Student: An arginine on a helix sits beside a glutamate-bearing strand at this site. What is the target, and where do we start from with these sequences?

Target, a DUF4873 domain-containing protein from Streptomyces: MKSYTGNAVVLVNAREIEAEVDMRQHIEYVQVGKDHLPGPTSWDGRLSVPAREGWTIESADQPHLLIGDSAAEFLISGGDPSTGEFTIRGNGAQPF

Starting antibody Fv, numbered sequentially along each chain: VH: QVQLVQSGGEVKKPGASVKVSCKASGYGSDLDAASWVRQAPGQGLEWMGWIDAVKDETKYAQKVQGRVSMTIDTHTSTANMELRSLRSDDTAVYYCAKVEILVTKDGSFLDLEVWGQGTTVTVSS VL: DVVMTQSPLSLPVTLGQPASISCRSSQSLLYSNGNNYLSWFQQRPGQSPRRLIYKGSNRASGVPDRFSGSGSGTDFTLKISRVEAEDVGVYYCMQNFQIPLTFGGGTKVEIK

Folding the sequences together gives this model.
Amino acid sequence: MKSYTGNAVVLVNAREIEAEVDMRQHIEYVQVGKDHLPGPTSWDGRLSVPAREGWTIESADQPHLLIGDSAAEFLISGGDPSTGEFTIRGNGAQPF
Amino acid sequence: QVQLVQSGGEVKKPGASVKVSCKASGYGSDLDAASWVRQAPGQGLEWMGWIDAVKDETKYAQKVQGRVSMTIDTHTSTANMELRSLRSDDTAVYYCAKVEILVTKDGSFLDLEVWGQGTTVTVSS
Amino acid sequence: DVVMTQSPLSLPVTLGQPASISCRSSQSLLYSNGNNYLSWFQQRPGQSPRRLIYKGSNRASGVPDRFSGSGSGTDFTLKISRVEAEDVGVYYCMQNFQIPLTFGGGTKVEIK
Repeated sequence: MKSYTGNAVVLVNAREIEAEVDMRQHIEYVQVGKDHLPGPTSWDGRLSVPAREGWTIESADQPHLLIGDSAAEFLISGGDPSTGEFTIRGNGAQPF
Repeated sequence: QVQLVQSGGEVKKPGASVKVSCKASGYGSDLDAASWVRQAPGQGLEWMGWIDAVKDETKYAQKVQGRVSMTIDTHTSTANMELRSLRSDDTAVYYCAKVEILVTKDGSFLDLEVWGQGTTVTVSS
Repeated sequence: DVVMTQSPLSLPVTLGQPASISCRSSQSLLYSNGNNYLSWFQQRPGQSPRRLIYKGSNRASGVPDRFSGSGSGTDFTLKISRVEAEDVGVYYCMQNFQIPLTFGGGTKVEIK
């Protein structure tokens, strides 16, 4: 199980937005017969962007989270665009 | 990938005006901000200004201030630059560029992510 | 205005050898977030500029890893680890720390 707390970048259209995140990976295990096998991975956590960009993030089409050299698309699952504080989620490979 | 396609080259007399267009196409081709840069024959690059269509802001380089207008039609993803009262030293290749905005906690910085193919403007008597 | 000074003006290179281009700014381009707002562009003969590096050391998408940017503050370097024939052209640095954006005078890379 992976987690990441620190700096990130949000990629939206032609904007690179400095952000801070606190992210966690989840691995769902599914029962196949008597075995528990790893199923799909997902990840979620908190995203903080400058407040002036909150509505940019909330209205974004296909935003990506970049950490180091890895990027992955995410969805907003909650938060307050007026403050730039969000909860986000993604499916598949995490960027951390 | 975004591509910027500019209008064709033009020959003008001193005192005339020229309008150069720049259309964005391809994946992610929204054109919210654009910048213009020119290059005189055999010379380097000179920034002319930029426009942010979202914030409705423009800024022009001092050398062309008062003679230039920049617009973006966000519906057609087309940027336009008009340079008036042309002089022989306005002879150059004119480039549009899609602006990338680099947002920080307390500021923003603009960069020139993708460039058009260039438009040659020749001003001769 | 920030003055950008490049050296050398002309850089003859041998294929497969490294090349190094220097760029100096008249003021620091280092911002409080730790990033340098300095980009490098390549202009091949007869073509428009193409961004290679932004924020001092970040390689733009699609740029081969033989290109790297380094430096901080006022002194910056673009390196090509092994020059290929397609690398012929003029290279420009540009500061985007403040408006107006300003470019260096260019460095012409030629195969000797």

Tutor: In the starting complex, the heavy-chain CDR-H3 loop pairs with that strand of the DUF4873 protein and also reaches the arginine. All structures and outcomes here are computed, not measured.

Student: The first candidate combines heavy-chain p.Ile101Leu and p.Val103Arg. Both original residues pair with the strand, Ile101 resting against target Arg15, and Val103 against target Ile17 and Glu53. What happens?

Tutor: Predicted binding is far weaker than at the start. No reliable pose emerges, and neither edit can be blamed separately.

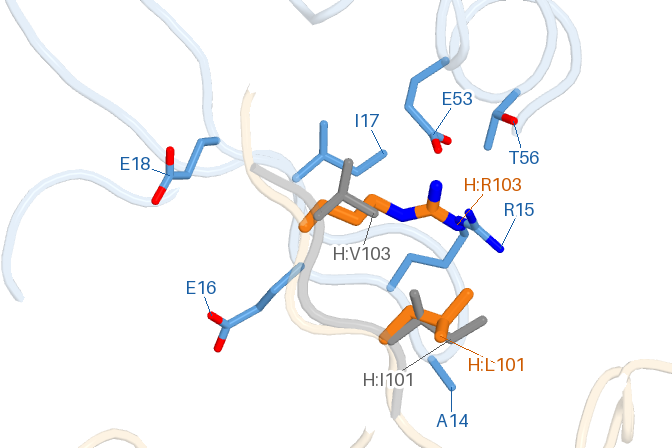
Heavy-chain p.Ile101Leu and p.Val103Arg overlaid on the earlier pose near target Arg15, Ile17 and Glu53, with old side chains gray, new ones orange and target residues blue. The close-ups each come from a single predicted structure, whose polar contacts are dashed; the text counts only contacts that most of the models share.

Student: What about heavy-chain p.Ile101Val alone? The isoleucine's backbone hydrogen-bonds to target Ala14 and Glu16.

Tutor: It ranks far lower, with no dependable placement. Valine may be too short to cover target Arg15.

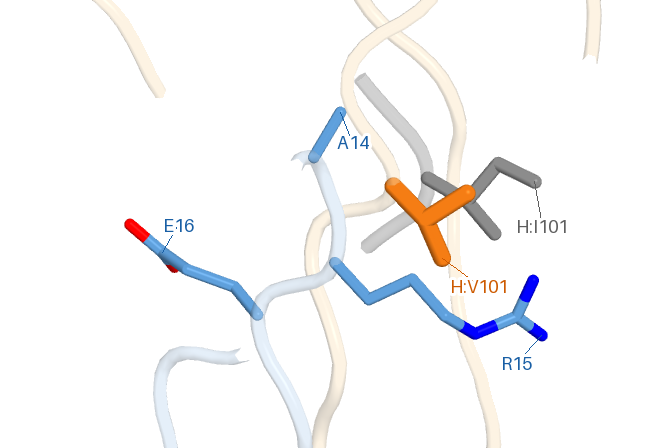
Heavy-chain p.Ile101Val on the earlier pose, beside target Ala14, Arg15 and Glu16.

Student: Heavy-chain Lys105 forms a salt bridge with target Glu20, and its backbone bonds to target Arg52. How does p.Lys105Arg fare?

Tutor: The predicted effect is strongly negative, and the pose becomes uncertain. The charge is unchanged, so arginine's bulkier tip may be responsible.

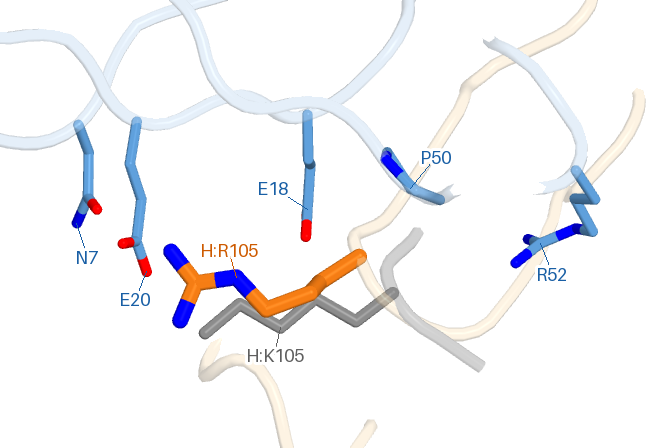
Heavy-chain p.Lys105Arg on the earlier pose, near target Glu20 and Arg52.

Student: And heavy-chain p.Ile101Tyr, replacing the side chain that lies against target Arg15?

Tutor: That is computed to be highly unfavorable. No convincing complex forms, perhaps because the ring crowds the paired backbones.

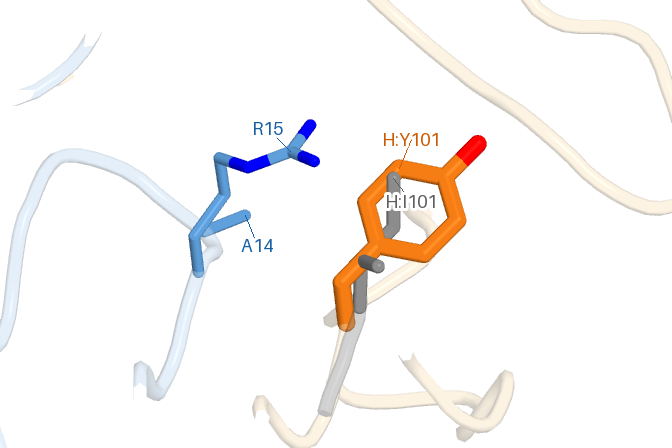
Heavy-chain p.Ile101Tyr on the earlier pose, with target Ala14 and Arg15.

Student: Heavy-chain Gly107 bonds to target Arg52 through its backbone. What does p.Gly107Ala do?

Tutor: It ranks about the same and is not kept. The bond survives, needing no side chain. Elsewhere, heavy-chain Asp52 and Lys55 gain salt bridges to target Arg15 and Glu53 respectively, while light-chain Asn35 loses its hydrogen bond to target Glu18.

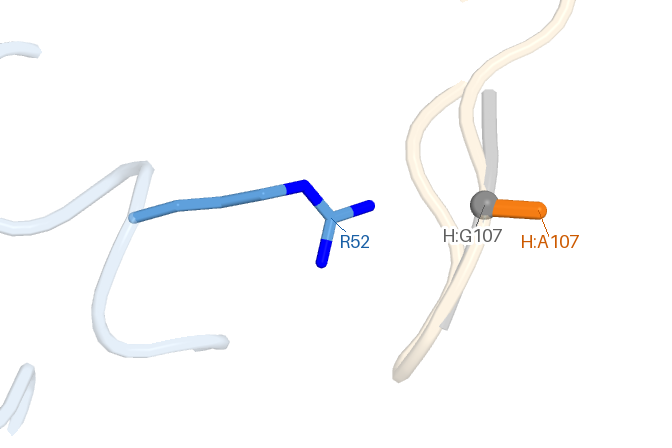
Heavy-chain p.Gly107Ala beside target Arg52.

Student: What of heavy-chain p.Val103Leu, where valine nestles against target Ile17 and Glu53?

Tutor: Predicted binding is much weaker, without a trustworthy pose. Leucine probably needs more room than this spot offers.

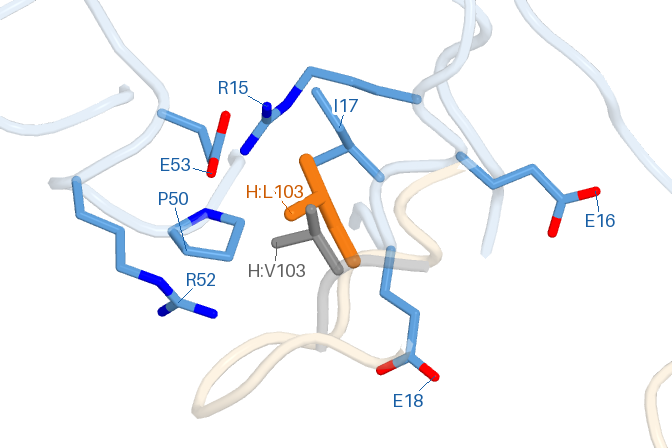
Heavy-chain p.Val103Leu on the earlier pose, near target Ile17 and Glu53.

Student: And heavy-chain p.Val103Asp, at that same contact?

Tutor: It ranks far lower, and its placement is unresolved. A carboxylate plausibly suits neither the target's nonpolar Ile17 nor its acidic Glu53.

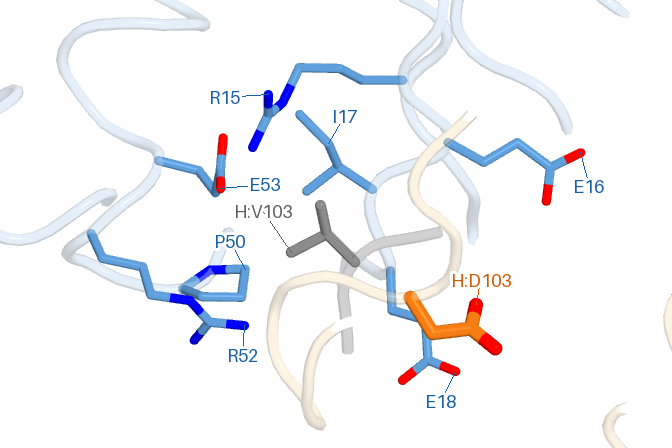
Heavy-chain p.Val103Asp on the earlier pose, near target Ile17 and Glu53.

Student: Light-chain Lys55, in CDR-L2, makes a salt bridge with target Glu16. What follows from p.Lys55Tyr?

Tutor: The edit is computed to be very unfavorable. No reliable pose remains, possibly because neutral tyrosine cannot balance the glutamate's charge.

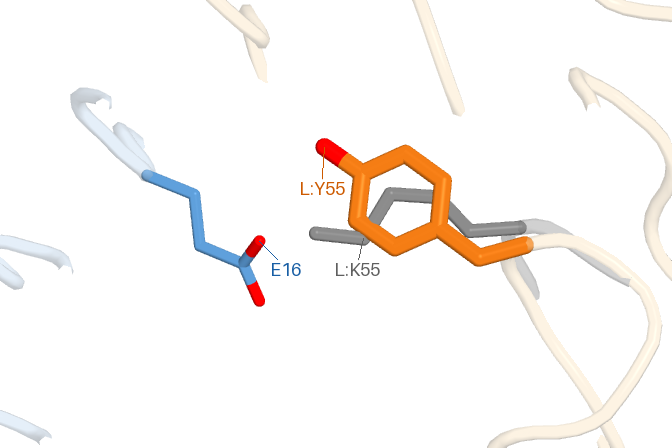
Light-chain p.Lys55Tyr on the earlier pose, beside target Glu16.

Student: Heavy-chain Ser108 only grazes target Arg52. How about p.Ser108Asn?

Tutor: Predicted binding is essentially unchanged, so serine stays. Asparagine hydrogen-bonds to that arginine, but may merely be replacing a bond to water.

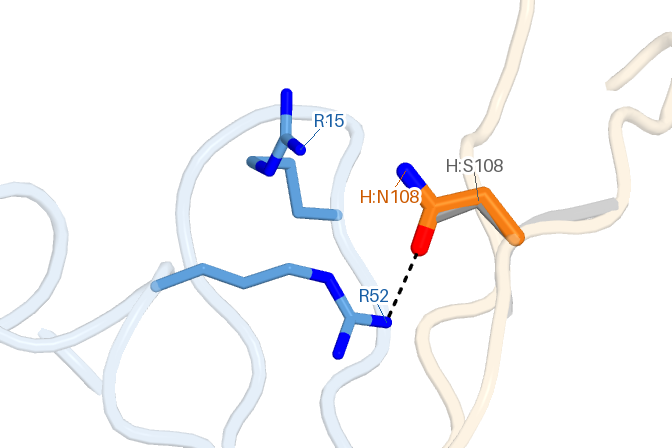
Heavy-chain p.Ser108Asn with target Arg15 and Arg52.

Student: Heavy-chain Asp106 also just brushes target Arg52. What does p.Asp106Thr change?

Tutor: The predicted effect is neutral, and the starting design remains the best design so far. Threonine's contact is equally marginal, suggesting this side chain contributes little.

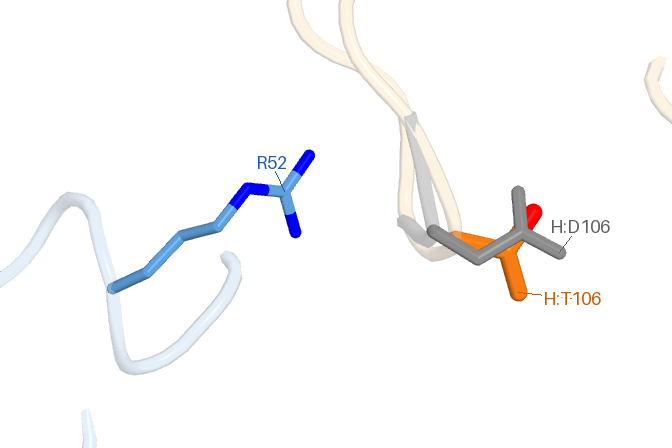
Heavy-chain p.Asp106Thr near target Arg52.

Student: What about heavy-chain p.Lys105Ala, at the lysine that pairs with target Glu20?

Tutor: It ranks higher and becomes the best design so far. The salt bridge goes, while the backbone bond to target Arg52 stays. Perhaps immobilizing and dehydrating a long lysine costs more than the bridge returns.

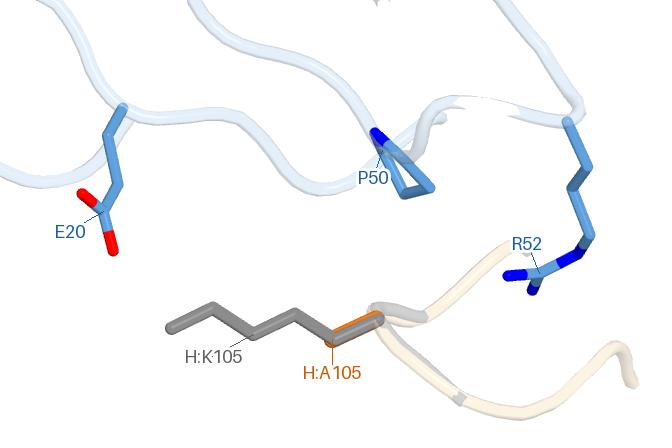
Heavy-chain p.Lys105Ala with target Glu20, Pro50 and Arg52.

Student: With that alanine carried forward, how does heavy-chain p.Gly107Ser fare, at glycine's backbone contact with target Arg52?

Tutor: It ranks about level and is set aside. The backbone bond persists. Heavy-chain Ser108 gains a hydrogen bond to target Arg52, and heavy-chain Lys55 a salt bridge to target Glu53, without evident benefit.

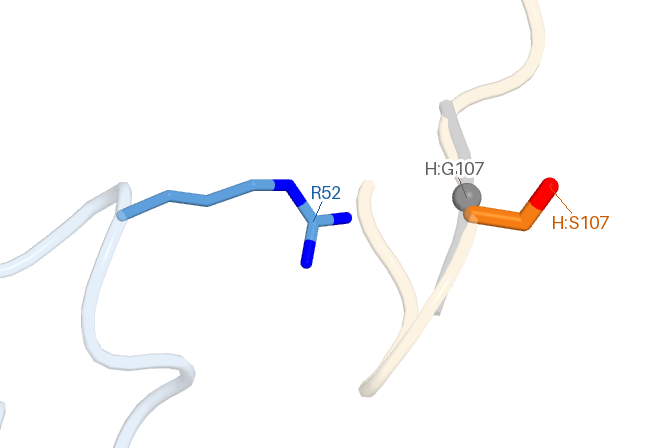
Heavy-chain p.Gly107Ser beside target Arg52.

Student: Heavy-chain Ala105 holds target Arg52 through its backbone. What happens with p.Ala105Glu?

Tutor: Predicted binding is far weaker, with no credible pose. Target Glu20 may repel it, though arginine's result suggests that size matters here as well as charge.

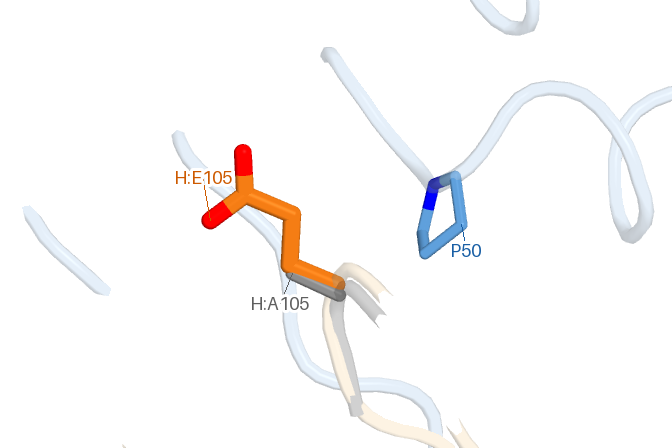
Heavy-chain p.Ala105Glu near target Pro50.

Student: Next come heavy-chain p.Asp32His and p.Gly107Ser together. Asp32, in CDR-H1, hydrogen-bonds to target Asn13, and Gly107 to target Arg52. What is the result?

Tutor: The pair is computed to be favorable, and both edits are kept. Histidine lies against target Asn13, and serine retains the backbone bond. Heavy-chain Asp52 and Lys55 gain bridges to target Arg15 and Glu53, while light-chain Tyr54 leaves target Glu16. Serine alone is neutral, which points to histidine or to the combination.

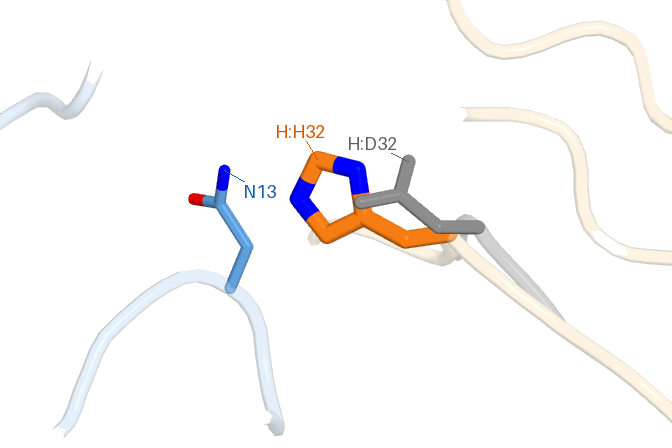
Heavy-chain p.Asp32His beside target Asn13.

Student: On this background, what does heavy-chain p.Ile101Leu do alone, where isoleucine meets target Arg15?

Tutor: It ranks far lower. Leucine keeps both the backbone pairing and the contact with that arginine, so these do not explain the drop. Isoleucine's branching near the backbone may better support a strand shape.

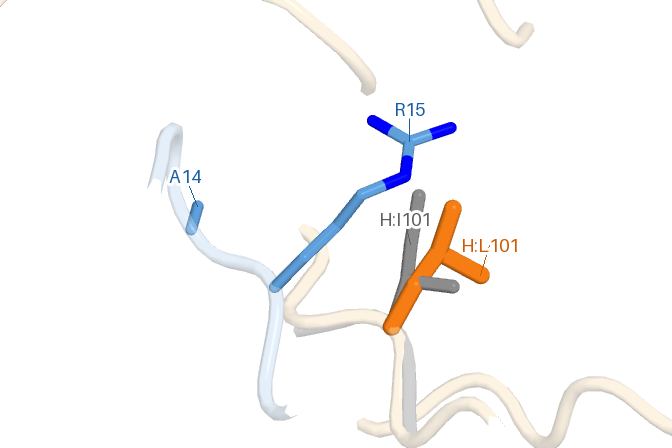
Heavy-chain p.Ile101Leu with target Ala14 and Arg15.

Student: Heavy-chain Glu100 sits close to target Glu16. What comes of p.Glu100Lys?

Tutor: The predicted effect is strongly positive, making this the best design so far. Lysine rests against the target glutamate, though no salt bridge appears. Relief of repulsion between negative charges is the likely reason.

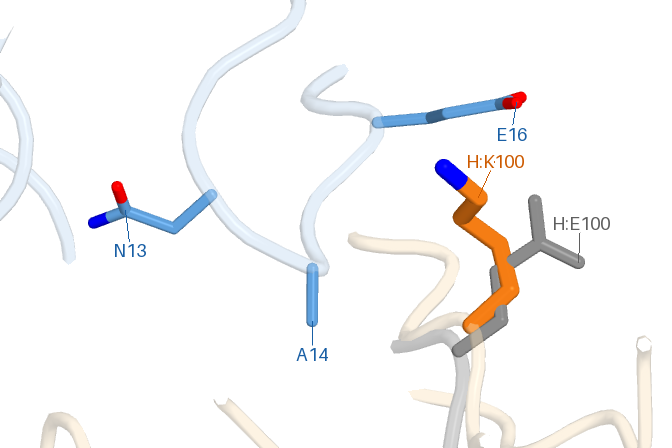
Heavy-chain p.Glu100Lys with target Asn13, Ala14 and Glu16.

Student: Heavy-chain Val103 still touches target Ile17 and Glu53. How does p.Val103Thr compare?

Tutor: Predicted binding is weaker, so valine stays. Threonine preserves those contacts and adds a hydrogen bond to target Glu53, while heavy-chain Ser108 loses its bond to target Arg52. The shape apparently fits, but burying a hydroxyl may be costly.

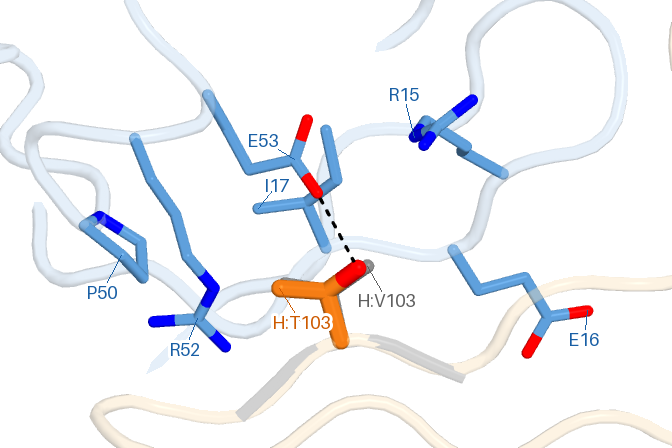
Heavy-chain p.Val103Thr among target Ile17, Arg52 and Glu53.

Student: And heavy-chain p.Ser107Asn, where serine's backbone bonds to target Arg52?

Tutor: The ranking hardly moves, and serine is retained. Asparagine makes the same bond, as does every residue tried there.

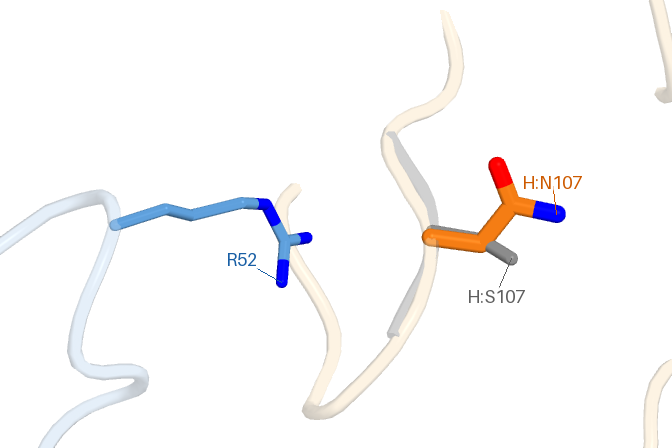
Heavy-chain p.Ser107Asn beside target Arg52.

Student: Which design is best overall?

Tutor: The one carrying heavy-chain p.Asp32His, p.Glu100Lys, p.Lys105Ala and p.Gly107Ser. It ranks far higher than the start, and its interface is confidently predicted.

Final sequence: VH: QVQLVQSGGEVKKPGASVKVSCKASGYGSDLHAASWVRQAPGQGLEWMGWIDAVKDETKYAQKVQGRVSMTIDTHTSTANMELRSLRSDDTAVYYCAKVKILVTADSSFLDLEVWGQGTTVTVSS VL: DVVMTQSPLSLPVTLGQPASISCRSSQSLLYSNGNNYLSWFQQRPGQSPRRLIYKGSNRASGVPDRFSGSGSGTDFTLKISRVEAEDVGVYYCMQNFQIPLTFGGGTKVEIK

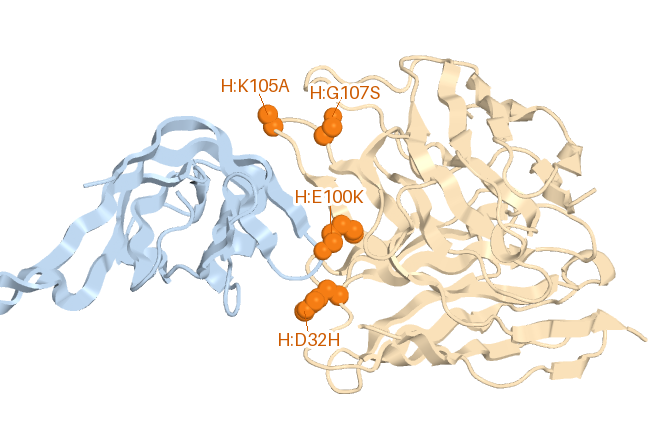
The whole final complex, target pale blue and binder pale orange, with side chains that differ from the start as orange spheres.

Student: So what does this target want from a binder?

Tutor: The predictions favor a CDR-H3 backbone paired with target Ala14, Glu16 and Glu18, supported by nonpolar, beta-branched side chains: isoleucine at heavy-chain 101 and valine at 103. Even close relatives rank lower there.

Near target Glu16, they favor lysine over glutamate at heavy-chain 100, and over tyrosine at light-chain 55, although the light-chain salt bridge is absent from the final model. Histidine at heavy-chain 32, tried only with serine at 107, appears to suit target Asn13.

Target Arg52 is held mainly by the loop's backbone, and heavy-chain 106 to 108 tolerate the edits tried. At heavy-chain 105, the predictions favor small, neutral alanine and weigh against long, charged side chains, especially arginine and glutamate.